# Shaping a nanobody against a bacterial DUF86 protein

The target is a bacterial DUF86 domain-containing protein. The site consists of helical surfaces and a connecting loop, mixing hydrophobic and charged residues.

Target sequence: MSEERILLDYLNDIFESITDIREFISGISREDFFRDKKTIKAVVKSLEVIGEAAGKIPHDVREIYSEIPWQDTIAMRNRLTHEYFGVDLDIIWQTIEEDLPPLEKTVKRMIEEKA

Starting nanobody: QVQLVESGGGSVQAGGSLRLSCAASGNLSSFHYVGWFRQAPGKEREGVAALNTKNGNLYYADSVKGRFTVSLDNAKNTVYLQMNSLKPEDTALYYCAALEYLSKKPTLFSPVREYWGQGTQVTVSA

This is the structural model for those sequences.
């Protein structure tokens, strides 16, 4: 399997996880999300996949696409794993609203440029 | 340069109590999370209890619910773990940990700083 194919797999993991999160919260309010333990767990798991996949993107690729905060995205996974009991749901919701859309745009462009 | 220093560990018989303390060299109100982790020999480190310092929310691992209480004393800049009804399974090295977001309006993508103590041993004999 080529290095480009492996890179595309990780980029697709990120893109698909964002799409999943959007689907999970579709049509629900912030307050509904805070009370929905199943949806919270699904969102947290998808965020973990995003951070894990980001960690497998080669450094030279990360340097080209520097608008993505790669190190912080990677570190998010460790915080979610270590801090699943202490993660602020307000911060998760704010991440979904503010950080995921620009990440999705850049990752989609990365996939198109490498394909 | 914030440092976390645990104390209060020791040996106790099953059913006994201990209170762990974690003194911080920096202002604990600047951390978003403070809490306790533990690690038994040959096992992975696991979360025990945590406090969100901004909204006061508490979390406990299922194995310690109803027995352990985490609390924060801002005046003493110290986080506590009160451990009651201790069991041999609670034997572990207990770590204080804190997480600080470096942004005024943090998201999970915001830069963070993590702080860990050196650990304090808790041994519970049957």

All structures and binding effects here are computed predictions, not laboratory measurements. Numbering is sequential along each chain and follows no antibody scheme. Each design modifies, and is compared with, the working design, meaning the best so far.

## 1. Position 50

Changing alanine 50 to tyrosine in CDR2 strengthens the modelled interaction. Tyrosine keeps alanine's contact with target Phe85 and adds a hydrogen bond to the target's Gly86 backbone, so its longer, polar reach probably helps. This becomes the working design.

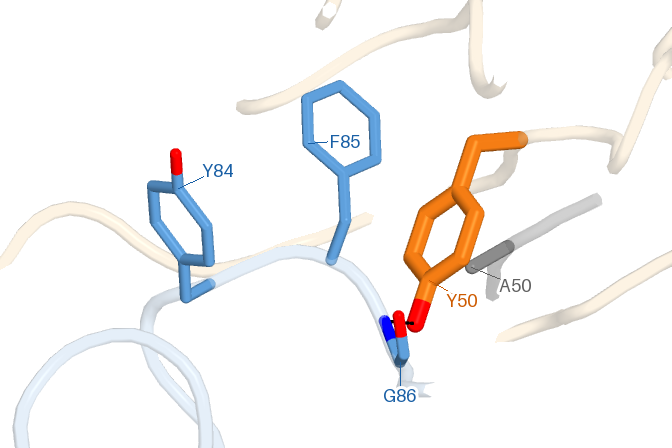
Alanine 50 (old, gray) to tyrosine (new, orange), with target Tyr84, Phe85 and Gly86 in blue. Dashes in these pictures mark polar contacts in a single prediction; the discussion ignores those that don't recur across predictions.

## 2. Positions 107 and 108

With threonine 107 to tyrosine and leucine 108 to glutamate in CDR3, predicted affinity decreases sharply. No reliable pose emerges. Threonine hydrogen-bonds to target Asp99, while leucine nestles among target Met76, Leu80 and Ile91, where burying a charge is probably costly.

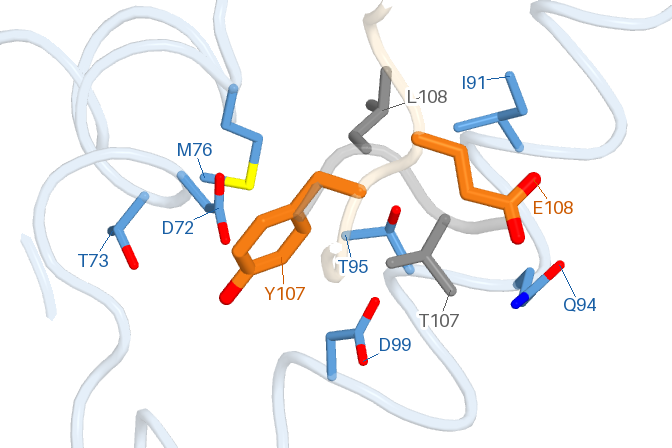
Threonine 107 to tyrosine and leucine 108 to glutamate, near target Met76 and Asp99.

## 3. Position 108

Changing leucine 108 to valine underperforms in silico. Backbone hydrogen bonds to target Arg79 and Thr95 survive, but contacts with target Leu80, Val87 and Ile91 disappear. The shorter side chain apparently fills this hollow less well.

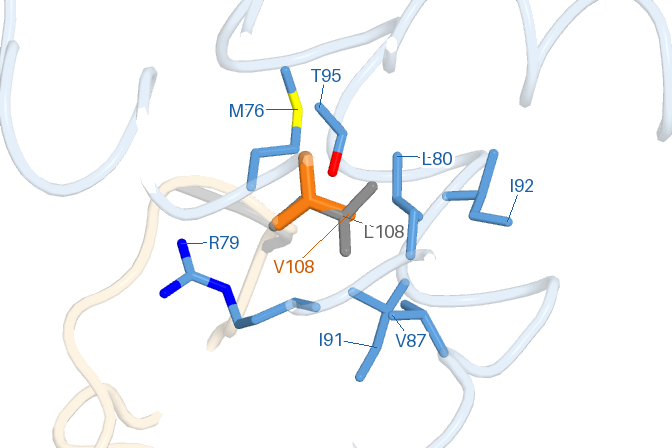
Leucine 108 to valine, among target Met76, Leu80 and Ile91.

## 4. Position 112

Switching valine 112 to aspartate makes the modelled interaction much weaker. Valine rests against target Arg79, so an acid looks attractive, yet the variant cannot be placed convincingly. Repulsion from target Glu83 is one possible reason.

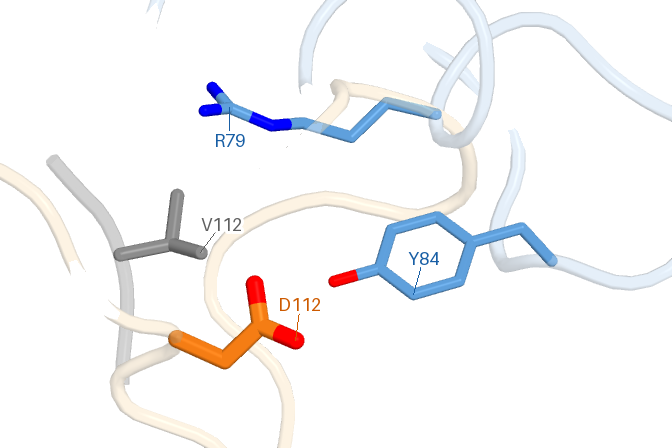
Valine 112 to aspartate, overlaid on the earlier pose, with target Arg79 and Tyr84.

## 5. Positions 33 and 112

Combining tyrosine 33 to lysine in CDR1 with valine 112 to arginine increases predicted affinity. Lysine retains contact with target Phe85 and trades hydrogen bonding to target Asp88 for a salt bridge. Arginine pairs with target Glu83, despite lying against the target's positive Arg79. Either charge pair could explain the gain, and both substitutions carry forward.

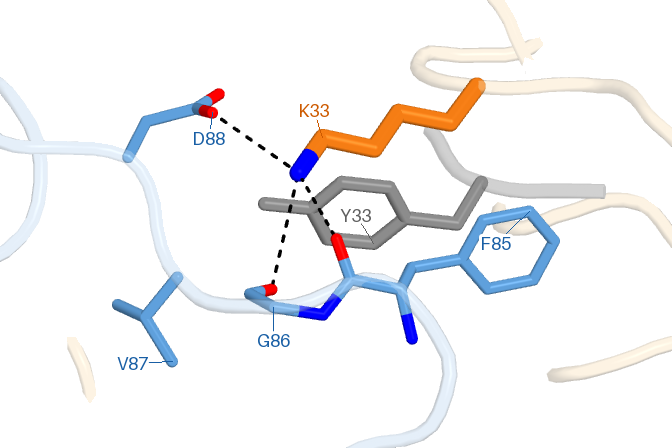
Tyrosine 33 to lysine, beside target Phe85 and Asp88.

## 6. Positions 50 and 107

The design with tyrosine 50 to leucine and threonine 107 to alanine is predicted to bind worse. Both positions still touch the target, but their side-chain hydrogen bonds, to its Phe85 backbone and Asp99 respectively, vanish. Either hydroxyl may matter.

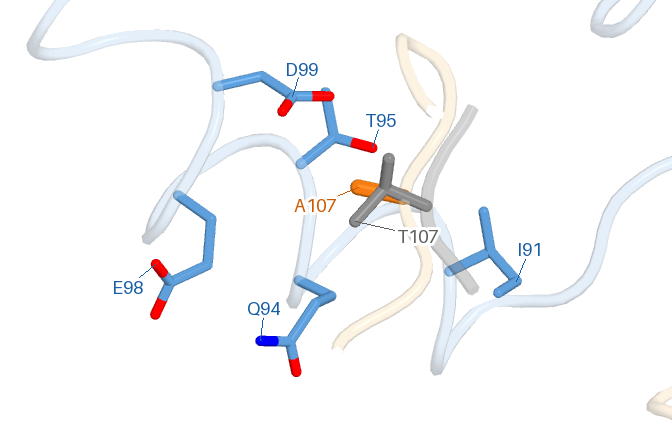
Threonine 107 to alanine, near target Gln94, Thr95 and Asp99.

## 7. Positions 109 and 112

After phenylalanine 109 to asparagine and arginine 112 to alanine, the modelled interface deteriorates. Asparagine hydrogen-bonds to target Asp99 but gives up the ring's contacts with target Pro69, Thr73, Met76 and Thr95. Alanine loses the salt bridge to target Glu83. The new bond seems insufficient compensation.

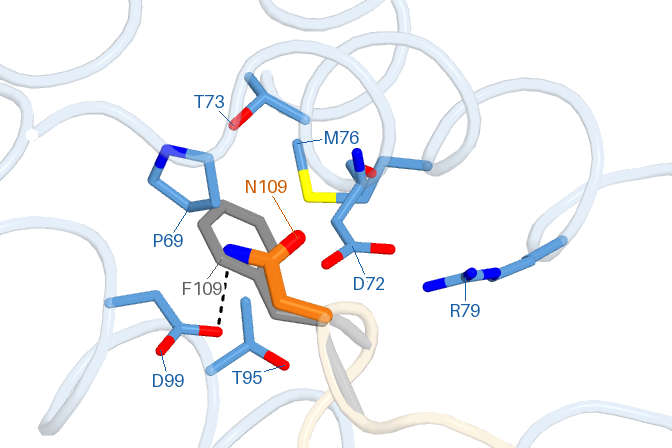
Phenylalanine 109 to asparagine, with target Asp72, Met76 and Asp99.

## 8. Positions 98 and 109

Pairing alanine 98 to lysine with phenylalanine 109 to asparagine underperforms badly in silico, leaving the binding geometry uncertain. Alanine only grazes target Phe85. A long, charged replacement may fit poorly, compounding the loss of the binder's aromatic ring.

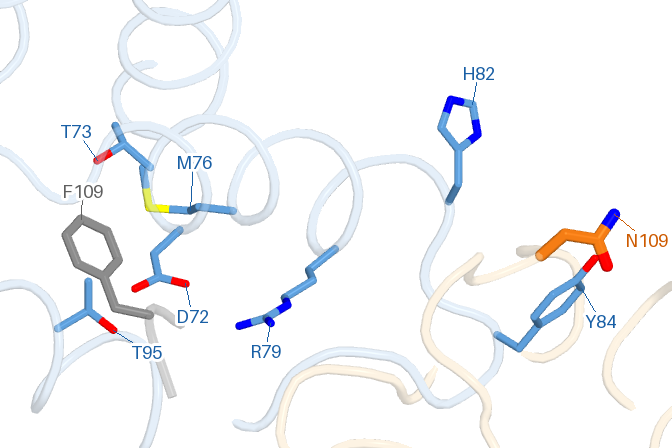
Phenylalanine 109 to asparagine, overlaid on the earlier pose, with target Thr73 and Met76.

## 9. Positions 52 and 108

With asparagine 52 to lysine and leucine 108 to lysine, predicted affinity falls steeply. Binder Lys52 turns a hydrogen bond with target Asp88 into a salt bridge. Binder Lys108, however, sits among the target's hydrophobic Met76, Leu80, Ile91 and Ile92, where stripping water from its charge plausibly outweighs any gain.

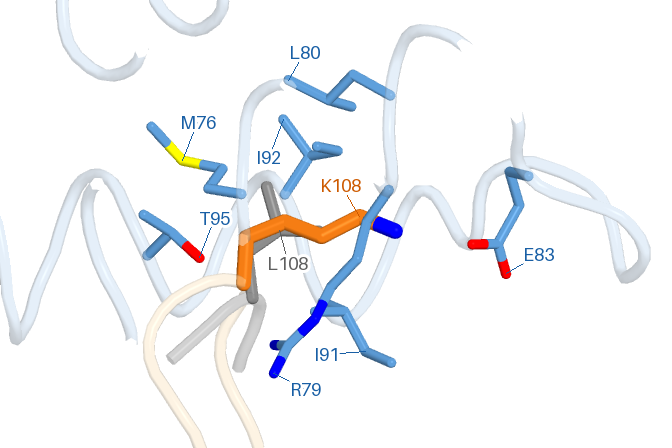
Leucine 108 to lysine, among target Met76, Leu80 and Ile92.

## 10. Positions 50 and 107

Changing tyrosine 50 to alanine and threonine 107 to proline greatly weakens the modelled interaction. There is no dependable pose to inspect. Neither replacement can reproduce the side-chain hydrogen bonds to target Phe85 and Asp99, and proline may also distort CDR3.

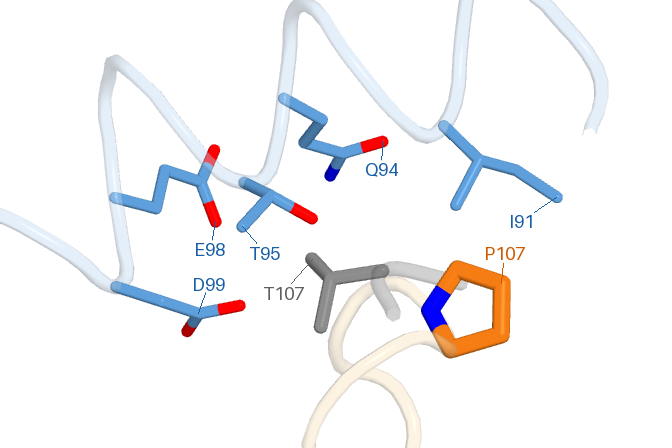
Threonine 107 to proline, near target Thr95 and Asp99.

## 11. Positions 50 and 108

Together, tyrosine 50 to arginine and leucine 108 to serine lower predicted affinity. Arginine hydrogen-bonds to the target backbone at Tyr84 and Phe85, and serine to target Thr95. Meanwhile, leucine's contacts with target Leu80 and Ile91 disappear, as does binder Lys33's salt bridge. These losses probably dominate.

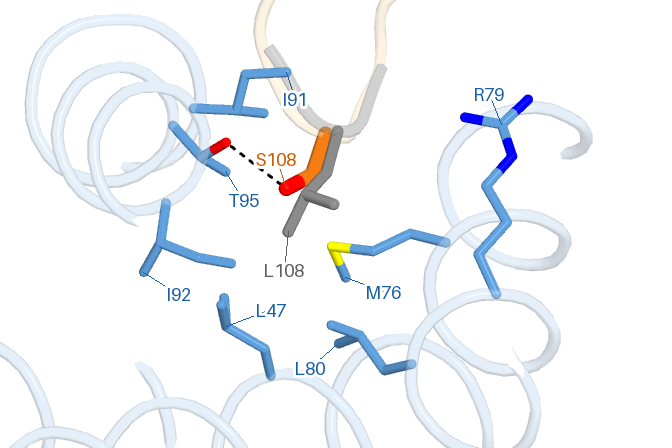
Leucine 108 to serine, with target Leu80, Ile91 and Thr95.

## 12. Position 98

On its own, alanine 98 to tryptophan is predicted to bind far worse. Alanine's marginal contact with target Phe85 might suggest room to grow, but no trustworthy complex results. The position probably cannot accommodate bulk.

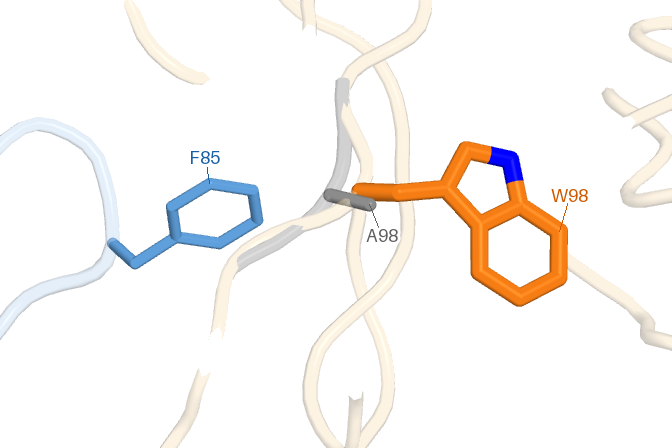
Alanine 98 to tryptophan, overlaid on the earlier pose, beside target Phe85.

## 13. Positions 33 and 107

The modelled interface deteriorates with lysine 33 to arginine and threonine 107 to aspartate. Arginine preserves lysine's contacts, including the salt bridge to target Asp88. Aspartate is the likelier cause, since it replaces a hydrogen bond to target Asp99 with a close approach of negative charges.

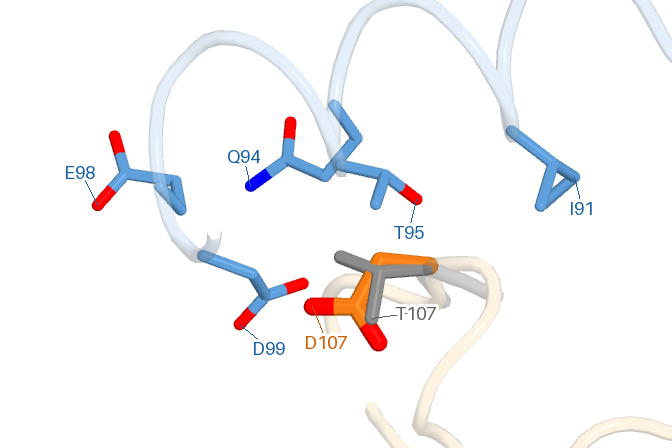
Threonine 107 to aspartate, near target Glu98 and Asp99.

## 14. Positions 108 and 109

Combining leucine 108 to valine with phenylalanine 109 to tyrosine outperforms the working design in silico. Tyrosine keeps the ring's contacts, adding a hydrogen bond to target Thr73 and another from its backbone to target Arg79. Valine loses target Ile91 but here touches target Arg79 and Leu80. Since valine alone underperforms in design 3, tyrosine plausibly drives the gain, though it is never tested separately. Both carry forward.

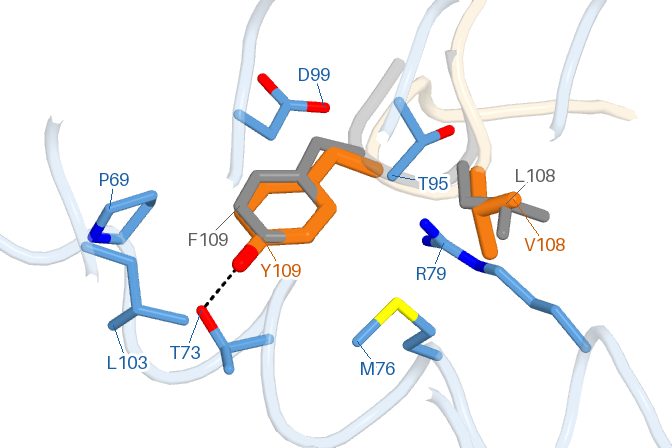
Leucine 108 to valine and phenylalanine 109 to tyrosine, with target Thr73, Met76 and Arg79.

## 15. Positions 50 and 99

Predicted affinity decreases greatly with tyrosine 50 to methionine and leucine 99 to threonine. Methionine touches target Phe85 without tyrosine's hydrogen bond, while threonine loses leucine's contact with that residue. Binder Lys33 and Ala97 also stop packing against it, suggesting a looser enclosure around the ring.

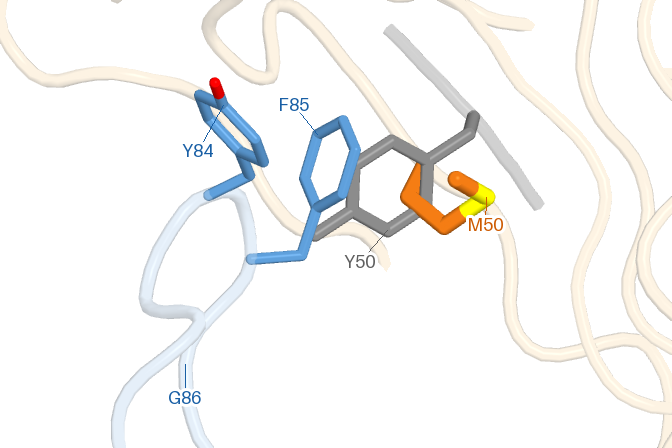
Tyrosine 50 to methionine, beside target Tyr84, Phe85 and Gly86.

## 16. Positions 101 and 108

Changing tyrosine 101 to arginine and valine 108 to leucine leaves the modelled interaction far weaker. Leucine regains target Ile91, but arginine loses tyrosine's contact with that residue and finds no steady partner. Binder Asn52 also loses its hydrogen bond to target Asp88. Given leucine's earlier showing, arginine is the likelier problem.

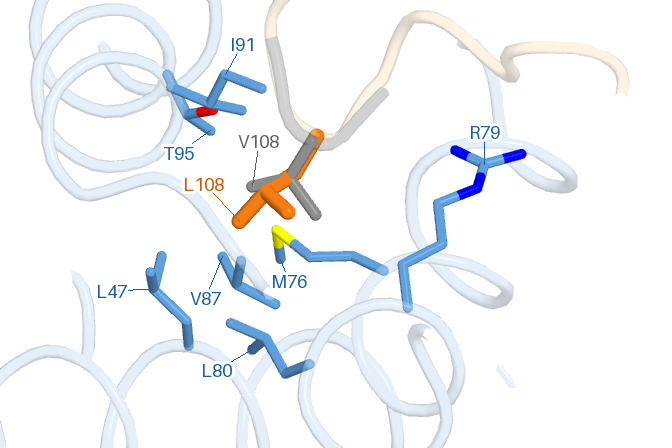
Valine 108 to leucine, among target Met76, Leu80 and Ile91.

## 17. Positions 33 and 109

With lysine 33 to arginine and tyrosine 109 to isoleucine, the modelled interface deteriorates severely. Arginine again preserves lysine's contacts. Isoleucine loses target Pro69 and Thr95 along with tyrosine's hydrogen bonds, and binder Arg112's salt bridge breaks. The missing aromatic side chain seems the main cost.

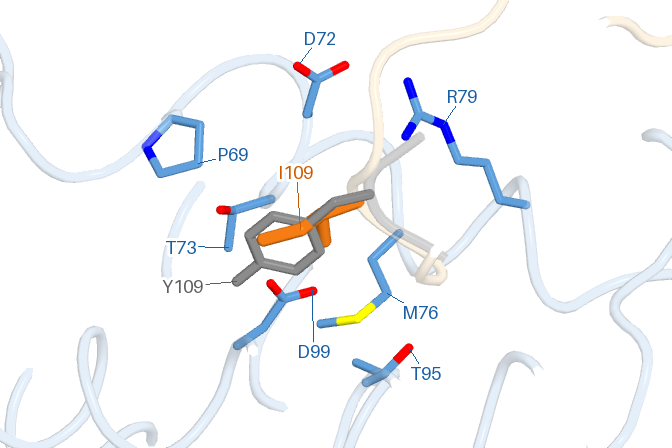
Tyrosine 109 to isoleucine, with target Pro69, Thr73 and Thr95.

## 18. Positions 32 and 50

The design with histidine 32 to aspartate and tyrosine 50 to alanine is predicted to bind worse. Aspartate loses histidine's hydrogen bond to target Asp88, which may repel it. Alanine still touches target Phe85 but no longer bonds to its backbone. Either loss could contribute.

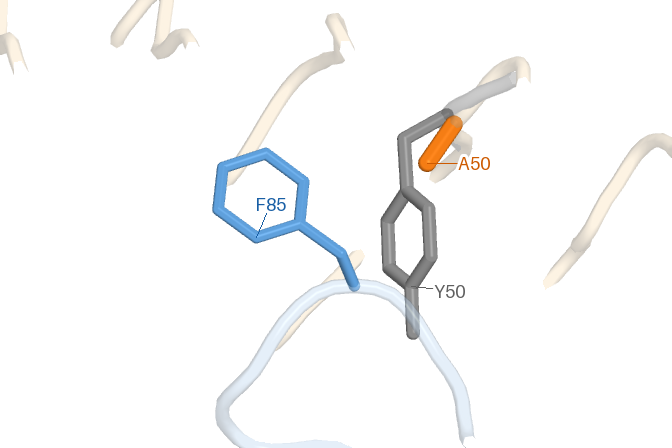
Tyrosine 50 to alanine beside target Phe85, with the old binder overlaid on the new pose.

## What this target wants

Design 14 is the best overall and is predicted to bind far better than the start. Its new residues are Lys33, Tyr50, Val108, Tyr109 and Arg112.

Final sequence: QVQLVESGGGSVQAGGSLRLSCAASGNLSSFHKVGWFRQAPGKEREGVAYLNTKNGNLYYADSVKGRFTVSLDNAKNTVYLQMNSLKPEDTALYYCAALEYLSKKPTVYSPRREYWGQGTQVTVSA

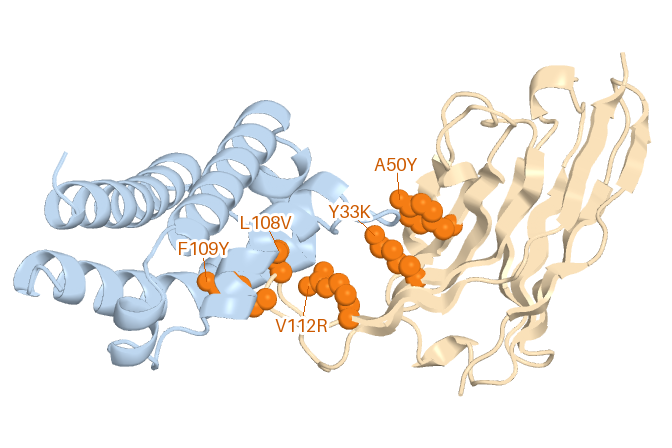
The final complex, with the target pale blue, the binder pale orange and side chains changed from the start as orange spheres.

Against the target's helices, the predictions favor a CDR3 with threonine at 107 to hydrogen-bond to target Asp99, an aliphatic side chain at 108 beside target Met76 and Leu80, and an aromatic ring at 109. Valine at 108 comes out ahead only alongside binder Tyr109. Binder Tyr101 appears worth keeping against target Ile91.

Around the target's loop, they favor binder Tyr50 for both packing and hydrogen bonding to the target backbone, and hydrophobic binder Leu99 against target Phe85. Positive side chains at binder positions 33 and 112 complement target Asp88 and Glu83, while binder His32 and Asn52 add hydrogen bonds to that same aspartate.

In the binder, the predictions disfavor bulk at 98, charged or polar residues at 108, and acids at 107 or 112. Most substitutions come in pairs, so the firmest lessons are the isolated ones at 50, 98, 108 and 112.